The target was a virion structural protein from unclassified Caudoviricetes.

Target sequence: MTYRVTVRASERIEASALKGRTSYLCAEKDEPLTLLGQIPGTDQFVVSVQDRARPLVFKAREHELKF

Starting antibody Fv, numbered sequentially along each chain: VH: EVQLQQSGPELVKPGASVKMSCKASGYTLDGPFAHWVKQKPGQGLEWIGFIRTYYGTTKYNEKFKGKATLTSDKSSSTAYMELSSLTSKDSAVYYCARPDYDSPSHMYWGQGTTLTVSS VL: DVLMTQTPLSLPVSLGDQASISCRSSQSLRSSKGNTFLEWYLQKPGQSPKLLIYKASNRVSGVPDRFSGSGSGTDFTLKISRVEAEDLGVYYCFQNDHSPKTFGGGTKLEIK

The two are predicted to dock like this:
Amino acid sequence: MTYRVTVRASERIEASALKGRTSYLCAEKDEPLTLLGQIPGTDQFVVSVQDRARPLVFKAREHELKF
Amino acid sequence: EVQLQQSGPELVKPGASVKMSCKASGYTLDGPFAHWVKQKPGQGLEWIGFIRTYYGTTKYNEKFKGKATLTSDKSSSTAYMELSSLTSKDSAVYYCARPDYDSPSHMYWGQGTTLTVSS
Amino acid sequence: DVLMTQTPLSLPVSLGDQASISCRSSQSLRSSKGNTFLEWYLQKPGQSPKLLIYKASNRVSGVPDRFSGSGSGTDFTLKISRVEAEDLGVYYCFQNDHSPKTFGGGTKLEIK
Repeated sequence: MTYRVTVRASERIEASALKGRTSYLCAEKDEPLTLLGQIPGTDQFVVSVQDRARPLVFKAREHELKF
Repeated sequence: EVQLQQSGPELVKPGASVKMSCKASGYTLDGPFAHWVKQKPGQGLEWIGFIRTYYGTTKYNEKFKGKATLTSDKSSSTAYMELSSLTSKDSAVYYCARPDYDSPSHMYWGQGTTLTVSS
Repeated sequence: DVLMTQTPLSLPVSLGDQASISCRSSQSLRSSKGNTFLEWYLQKPGQSPKLLIYKASNRVSGVPDRFSGSGSGTDFTLKISRVEAEDLGVYYCFQNDHSPKTFGGGTKLEIK
């Protein structure tokens, strides 16, 4: 069993998709997100909209998250 | 291009419920949002909430909790809104709006569904 | 809730005039990345709202360049440099960040 940390979007998050596309709406303010980890040496975190079938995974800055 | 088709007008009696739909033509995006907006005759616009049609997760304006229920069918890219315990104050045009697939700062709007609650 | 206050409520113009519509939010709409989640919509009679401006100042593709948006933080302006008959209707500002998402009360642009 893997425990996952839930954070919330502190603002609307538009980020480049992992495919290198232009801005993609990744989260609305206050949506719950699963924290997958921090990119070492940065203020960036990897988060997902949790759904086992097809999770949406994106990077967010510390200020875009509410821990 | 995305086009949103909403279900037709509804004439219902007080106390009833109604379920209206918003179907995106050819729209199969992972986690697309569908927003719902109310407009009473001759008045402004009021945000009801959204649903992620793929995931089924929702966020409501507190004013509409208990009045509106948002659901979806991800296989048909259709969002639904059910309004319950209808009164004349629920008479309005209801719009769905969805962000563009590749540019979420762009929004597509349906044509609106007119609800008339009359005794 | 974030209150969106539009002025004026009614704006009578002659065709070819410049029009200016103000919107003030009760809270900042500026994100940590510097985006400002303020939108402008036009609703013509009998039609659904149509997005004109996003992120305070960016025109949607196909919107004429006579439309311009400006402002940041809490004070925003939509300007129309030369009003045409097709520009008439009700303009709404909309904040697209804070929950619940909220619209301004509208500004009716009409012929005087």

All structures and binding outcomes here were predicted by computer modeling, not measured.

## Mutant 1

Changing light-chain serine 31 to asparagine scored as inferior to the starting design. Ser31, in CDR-L1, had only grazed target Glu11. The mutant could not be placed reliably on the target, so the cause was unclear.

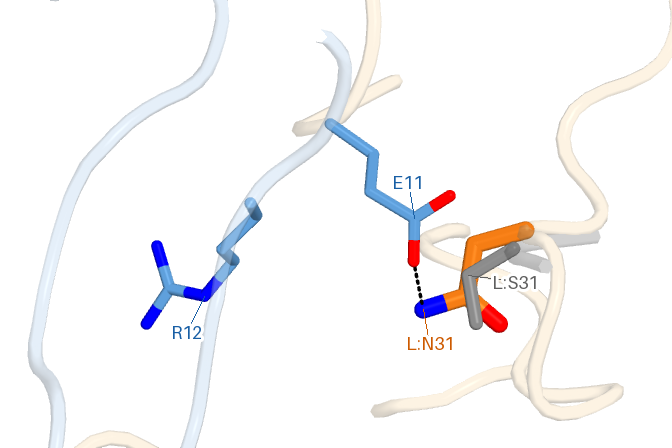
Light-chain serine 31 to asparagine near target Glu11 and Arg12, with the old side chain gray, the new orange and the target blue. Here and below, any dashes link polar atoms that lie close in one sampled model; the text follows the consensus of the predictions, so the two can differ.

## Mutant 2

Heavy-chain aspartate 30 to threonine, with light-chain serine 31 to asparagine and phenylalanine 37 to tyrosine, was also inferior. Asp30 had formed a salt bridge with target Arg54, and Phe37 had rested against target Arg12. No dependable pose emerged, and Asn31 alone might have explained the decline.

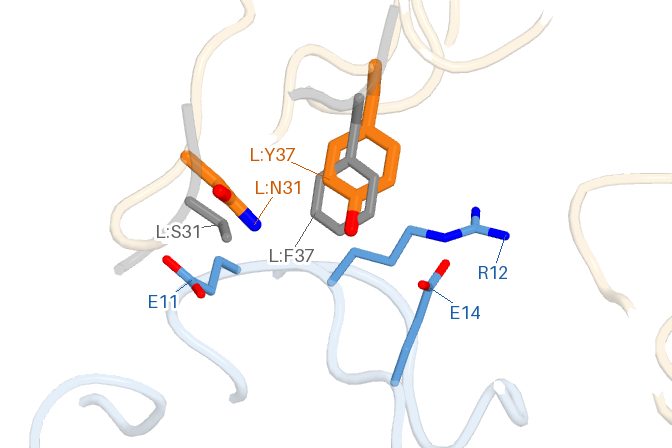
Light-chain phenylalanine 37 to tyrosine and serine 31 to asparagine, near target Glu11, Arg12 and Glu14.

## Mutant 3

Heavy-chain arginine 52 to valine, plus light-chain serine 31 to asparagine and serine 99 to glycine, earned an inferior score. The arginine had paired with target Glu31 and hydrogen-bonded to the target's Cys26 backbone, neither possible for valine's side chain. An uncertain pose and the accompanying substitutions prevented assigning blame.

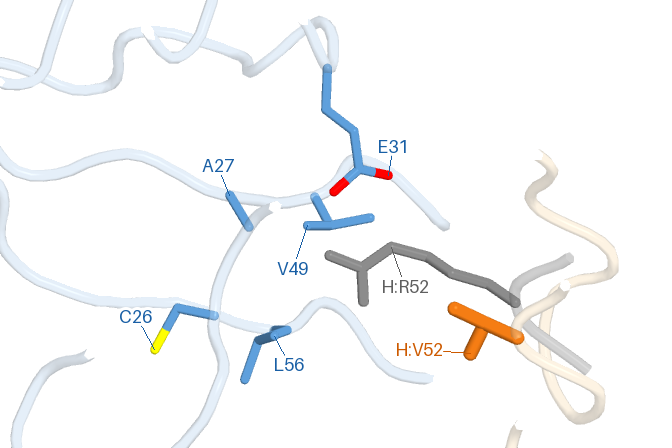
Heavy-chain arginine 52 to valine, overlaid on the earlier pose near target Cys26, Glu31 and Val49.

## Mutant 4

Heavy-chain aspartate 102 to asparagine and proline 104 to alanine, with light-chain serine 32 to proline, proved inferior. Asp102 had paired with target Arg21, Pro104 had nestled against target residues 23–25, and Ser32 had hydrogen-bonded to target Glu11. Proline lacks serine's hydrogen-bond donors, a possible cost, but the new arrangement was unresolved.

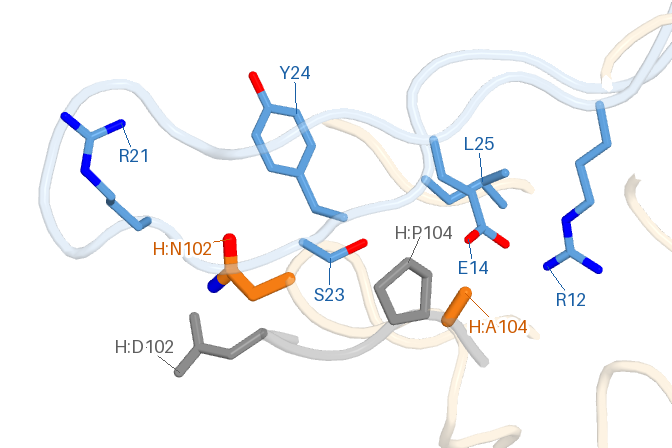
Heavy-chain proline 104 to alanine and aspartate 102 to asparagine, near target Arg21, Tyr24 and Leu25.

## Mutant 5

Heavy-chain phenylalanine 33 to histidine and tyrosine 54 to glutamine, with light-chain asparagine 96 to aspartate, scored as inferior. The original residues had contacted target Leu25, Arg54 and Arg12, respectively. Histidine may have been too polar for the leucine, though no trustworthy pose supported this.

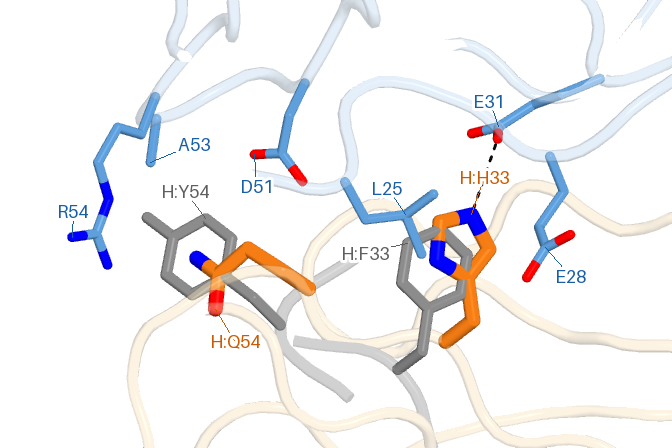
Heavy-chain phenylalanine 33 to histidine and tyrosine 54 to glutamine, near target Leu25, Glu28 and Arg54.

## Mutant 6

The score was inferior for heavy-chain phenylalanine 50 to alanine and lysine 59 to leucine, with light-chain lysine 101 to tyrosine. Phe50 had leaned on target Glu28 and Glu31, and Lys101 had paired with that Glu28. The pose was doubtful, but losing both ring and charge plausibly hurt.

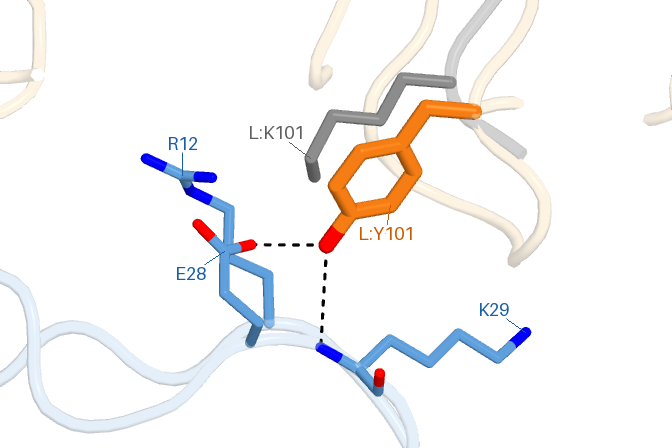
Light-chain lysine 101 to tyrosine near target Arg12, Glu28 and Lys29.

## Mutant 7

Heavy-chain tyrosine 55 to histidine, with light-chain phenylalanine 37 to aspartate and lysine 55 to arginine, came out inferior. Tyr55 had hydrogen-bonded to the target backbone at Arg54 and Leu56, and Lys55 had paired with target Glu14. Shrinking two aromatic side chains may have cost packing, though the pose remained uncertain.

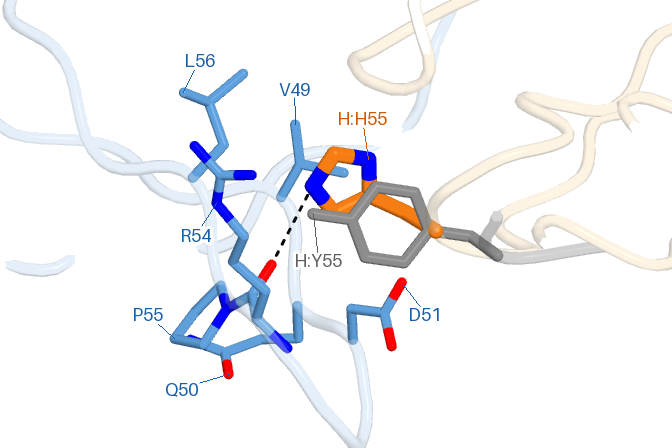
Heavy-chain tyrosine 55 to histidine near target Val49, Arg54 and Leu56.

## Mutant 8

Heavy-chain aspartate 30 to threonine and phenylalanine 33 to tyrosine, with light-chain phenylalanine 37 to tyrosine, scored about level with the start, which remained the best design so far. Tyr33 added hydrogen bonds to target Glu31 and the Glu28 backbone, Tyr37 still lay against target Arg12, and Thr30 gave up the salt bridge. Any gains and losses apparently balanced.

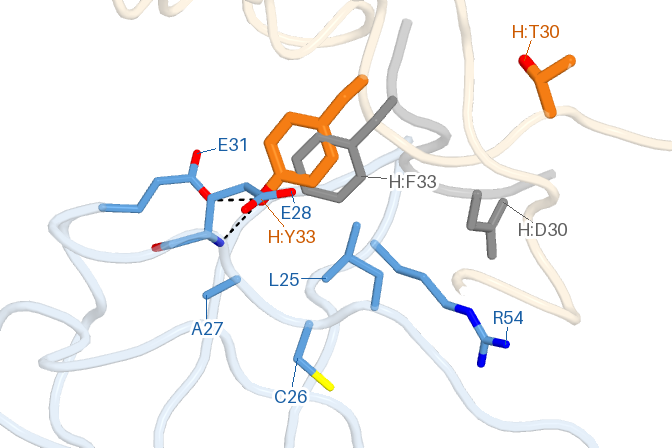
Heavy-chain phenylalanine 33 to tyrosine and aspartate 30 to threonine, near target Glu28, Glu31 and Arg54.

## Mutant 9

Heavy-chain threonine 57 to tyrosine and aspartate 102 to valine, with light-chain aspartate 97 to tyrosine, was superior by the score, and all three were kept.

Where threonine had just brushed target Glu31, Tyr57 in CDR-H2 covered both Glu31 and Pro32. Tyr97 in CDR-L3 traded a hydrogen bond to the target's Arg12 backbone for one to Glu11 and lay against both residues. It also removed a negative charge beside that glutamate. Val102 surrendered the salt bridge to target Arg21. The rings probably helped, though individual contributions were not separated.

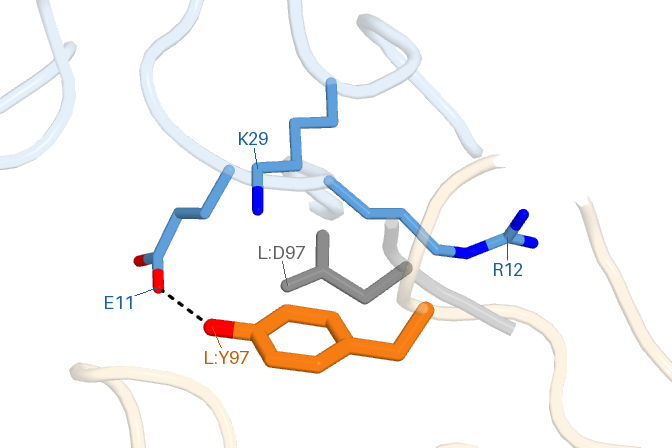
Light-chain aspartate 97 to tyrosine near target Glu11, Arg12 and Lys29.

## Mutant 10

Heavy-chain glycine 31 to asparagine, aspartate 100 to lysine and tyrosine 101 to arginine together scored as superior, becoming the best design so far. Positions 31 and 100 made no lasting target contact before or after. In CDR-H3, Tyr101 had contacted target Tyr24 and Arg52. Arg101 instead formed a salt bridge with target Asp51, despite the like charge of target Arg52 nearby. That pairing may have helped, as might changes in loop shape.

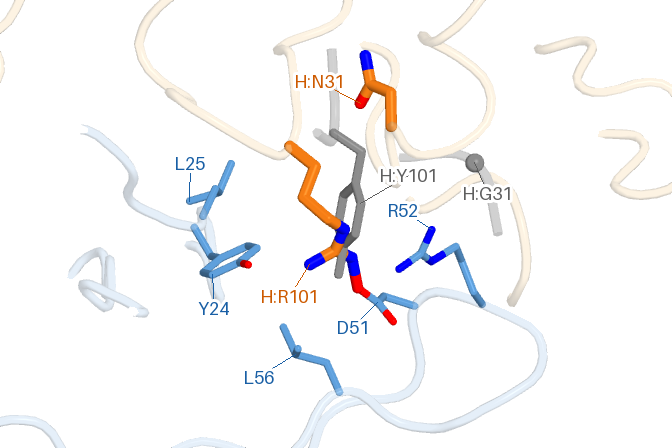
Heavy-chain tyrosine 101 to arginine and glycine 31 to asparagine, near target Tyr24, Asp51 and Arg52.

## Mutant 11

Heavy-chain threonine 53 to isoleucine, tyrosine 57 to threonine and arginine 101 to glutamine was inferior to mutant 10. Position 53 stayed clear of the target, and Thr57 lost the packing on target Glu31 and Pro32. Gln101 exchanged the salt bridge for contacts with target Tyr24 and the Leu25 backbone. Either loss could have mattered.

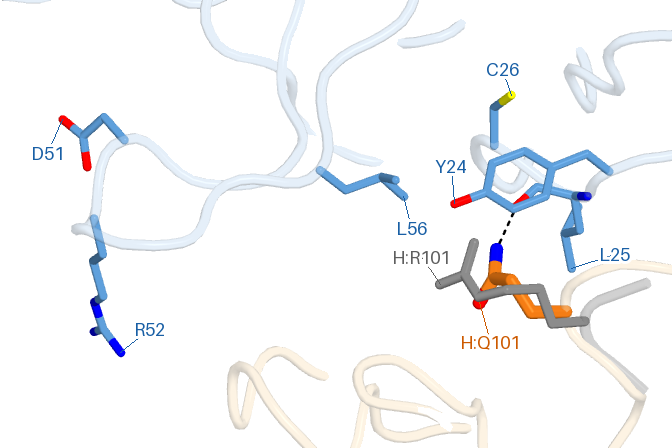
Heavy-chain arginine 101 to glutamine near target Tyr24, Leu25 and Asp51.

## Mutant 12

Reverting only heavy-chain tyrosine 57 to threonine also gave an inferior score. The short side chain merely skimmed target Glu31 and left Pro32 uncovered. This isolated the tyrosine's value, probably that of a broad aromatic face against a proline ring.

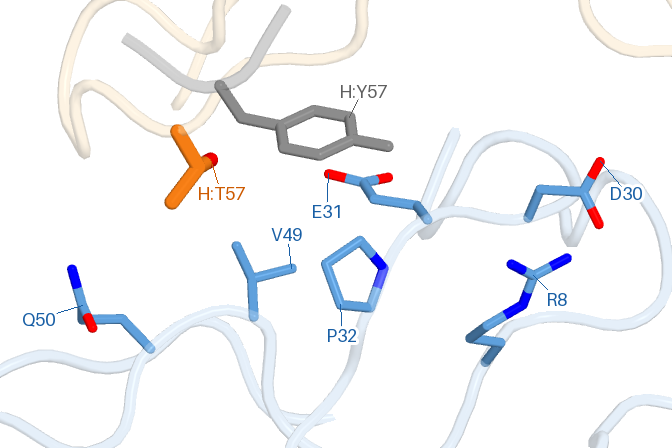
Heavy-chain tyrosine 57 to threonine near target Glu31 and Pro32.

## Mutant 13

Heavy-chain aspartate 30 to threonine, alone, was superior to mutant 10 and was carried forward. Asp30, in CDR-H1, had by now paired with target Arg52, whereas Thr30 made no persistent contact. Meanwhile, heavy-chain Pro99 and Ser105 gained packing against target Leu25, and Ser103 against target Ser23. Releasing the salt bridge may have let CDR-H3 settle onto that strand, a benefit not evident in the earlier combinations containing Thr30.

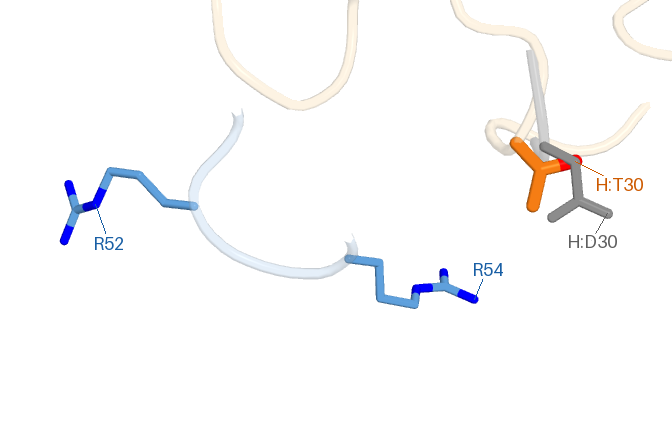
Heavy-chain aspartate 30 to threonine near target Arg52 and Arg54.

## Mutant 14

Light-chain serine 31 to asparagine, retried on the best design so far, was far inferior. Asn31 turned a glancing contact with target Glu11 into packing and a hydrogen bond. However, heavy-chain Pro99, Arg101 and Val102 lost contacts with target Tyr24 and Leu25. The local gain seemingly came at the expense of the overall fit.

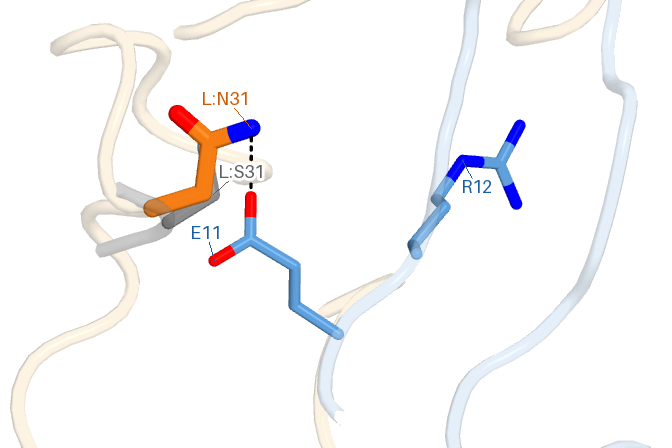
Light-chain serine 31 to asparagine near target Glu11 and Arg12.

## Mutant 15

Heavy-chain proline 32 to aspartate fell to a much inferior score. Pro32 had hardly reached target Leu25, and Asp32 held no contact, so direct interactions did not explain the large drop. Proline may have braced CDR-H1, or a charge may have been unwelcome near leucine.

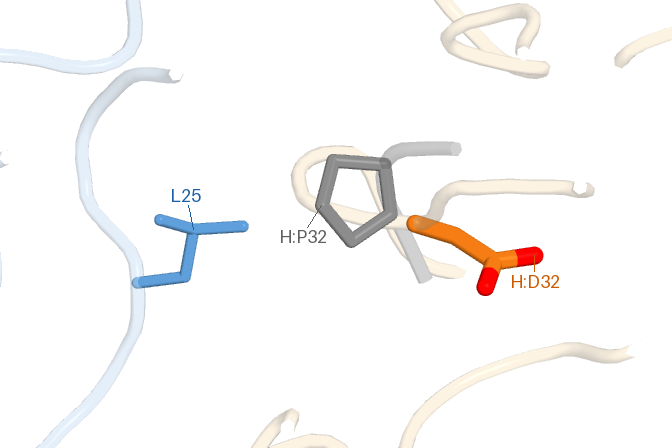
Heavy-chain proline 32 to aspartate near target Leu25.

## Mutant 16

Heavy-chain proline 99 to phenylalanine, serine 103 to histidine and serine 105 to aspartate was markedly inferior. Pro99 and Ser105 had flanked target Leu25, while Ser103 had hydrogen-bonded to target Glu14 and the Ser23 backbone. None of the replacements kept a stable contact, suggesting that this snug site could not take the combined bulk and charge.

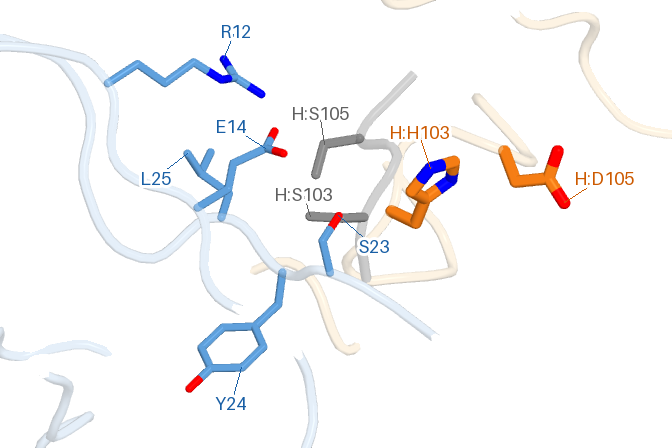
Heavy-chain serine 103 to histidine and serine 105 to aspartate, near target Glu14, Ser23 and Leu25.

## Mutant 17

With heavy-chain arginine 101 to methionine, the score was far inferior. In the best design so far, Arg101 lay against target Tyr24 and shared a backbone-to-backbone hydrogen bond with target Leu25. Met101 scarcely met either. Since methionine has the same backbone groups, arginine's side chain probably held the loop in place, perhaps by stacking on the tyrosine.

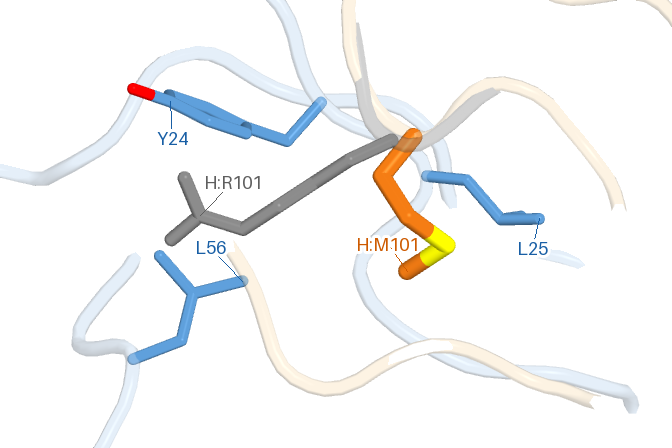
Heavy-chain arginine 101 to methionine near target Tyr24 and Leu25.

## What the predictions favored

Mutant 13 was the overall best, far superior to the start by the score, with moderate confidence in its modeled interface. It carried heavy-chain Thr30, Asn31, Tyr57, Lys100, Arg101 and Val102, plus light-chain Tyr97.

Final sequence: VH: EVQLQQSGPELVKPGASVKMSCKASGYTLTNPFAHWVKQKPGQGLEWIGFIRTYYGYTKYNEKFKGKATLTSDKSSSTAYMELSSLTSKDSAVYYCARPKRVSPSHMYWGQGTTLTVSS VL: DVLMTQTPLSLPVSLGDQASISCRSSQSLRSSKGNTFLEWYLQKPGQSPKLLIYKASNRVSGVPDRFSGSGSGTDFTLKISRVEAEDLGVYYCFQNYHSPKTFGGGTKLEIK

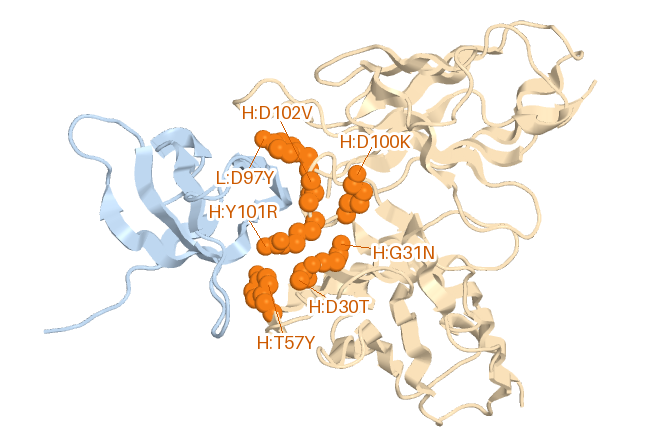
The final complex, with the target pale blue, the binder pale orange and side chains that differ from the start as orange spheres.

The predictions favored a CDR-H3 fitted closely to target residues 22–25, with heavy-chain arginine at 101 and compact, uncharged residues at 99, 103 and 105. They also favored heavy-chain tyrosine at 57 over target Pro32, proline at 32, and threonine rather than aspartate at 30.

Around that core, positive side chains met target glutamates: heavy-chain Arg52 with Glu31, and light-chain Lys33, Lys55 and Lys101 with Glu64, Glu14 and Glu28. Aromatic heavy-chain Phe33 covered target Leu25, while light-chain Phe37 and Tyr97 lay against target Arg12. None of these was tested alone.

The models argued against light-chain Asn31, heavy-chain Asp32 or Met101, and crowding the compact CDR-H3 positions. An extra hydrogen bond or salt bridge appeared worthwhile only if that loop stayed seated against target Tyr24 and Leu25.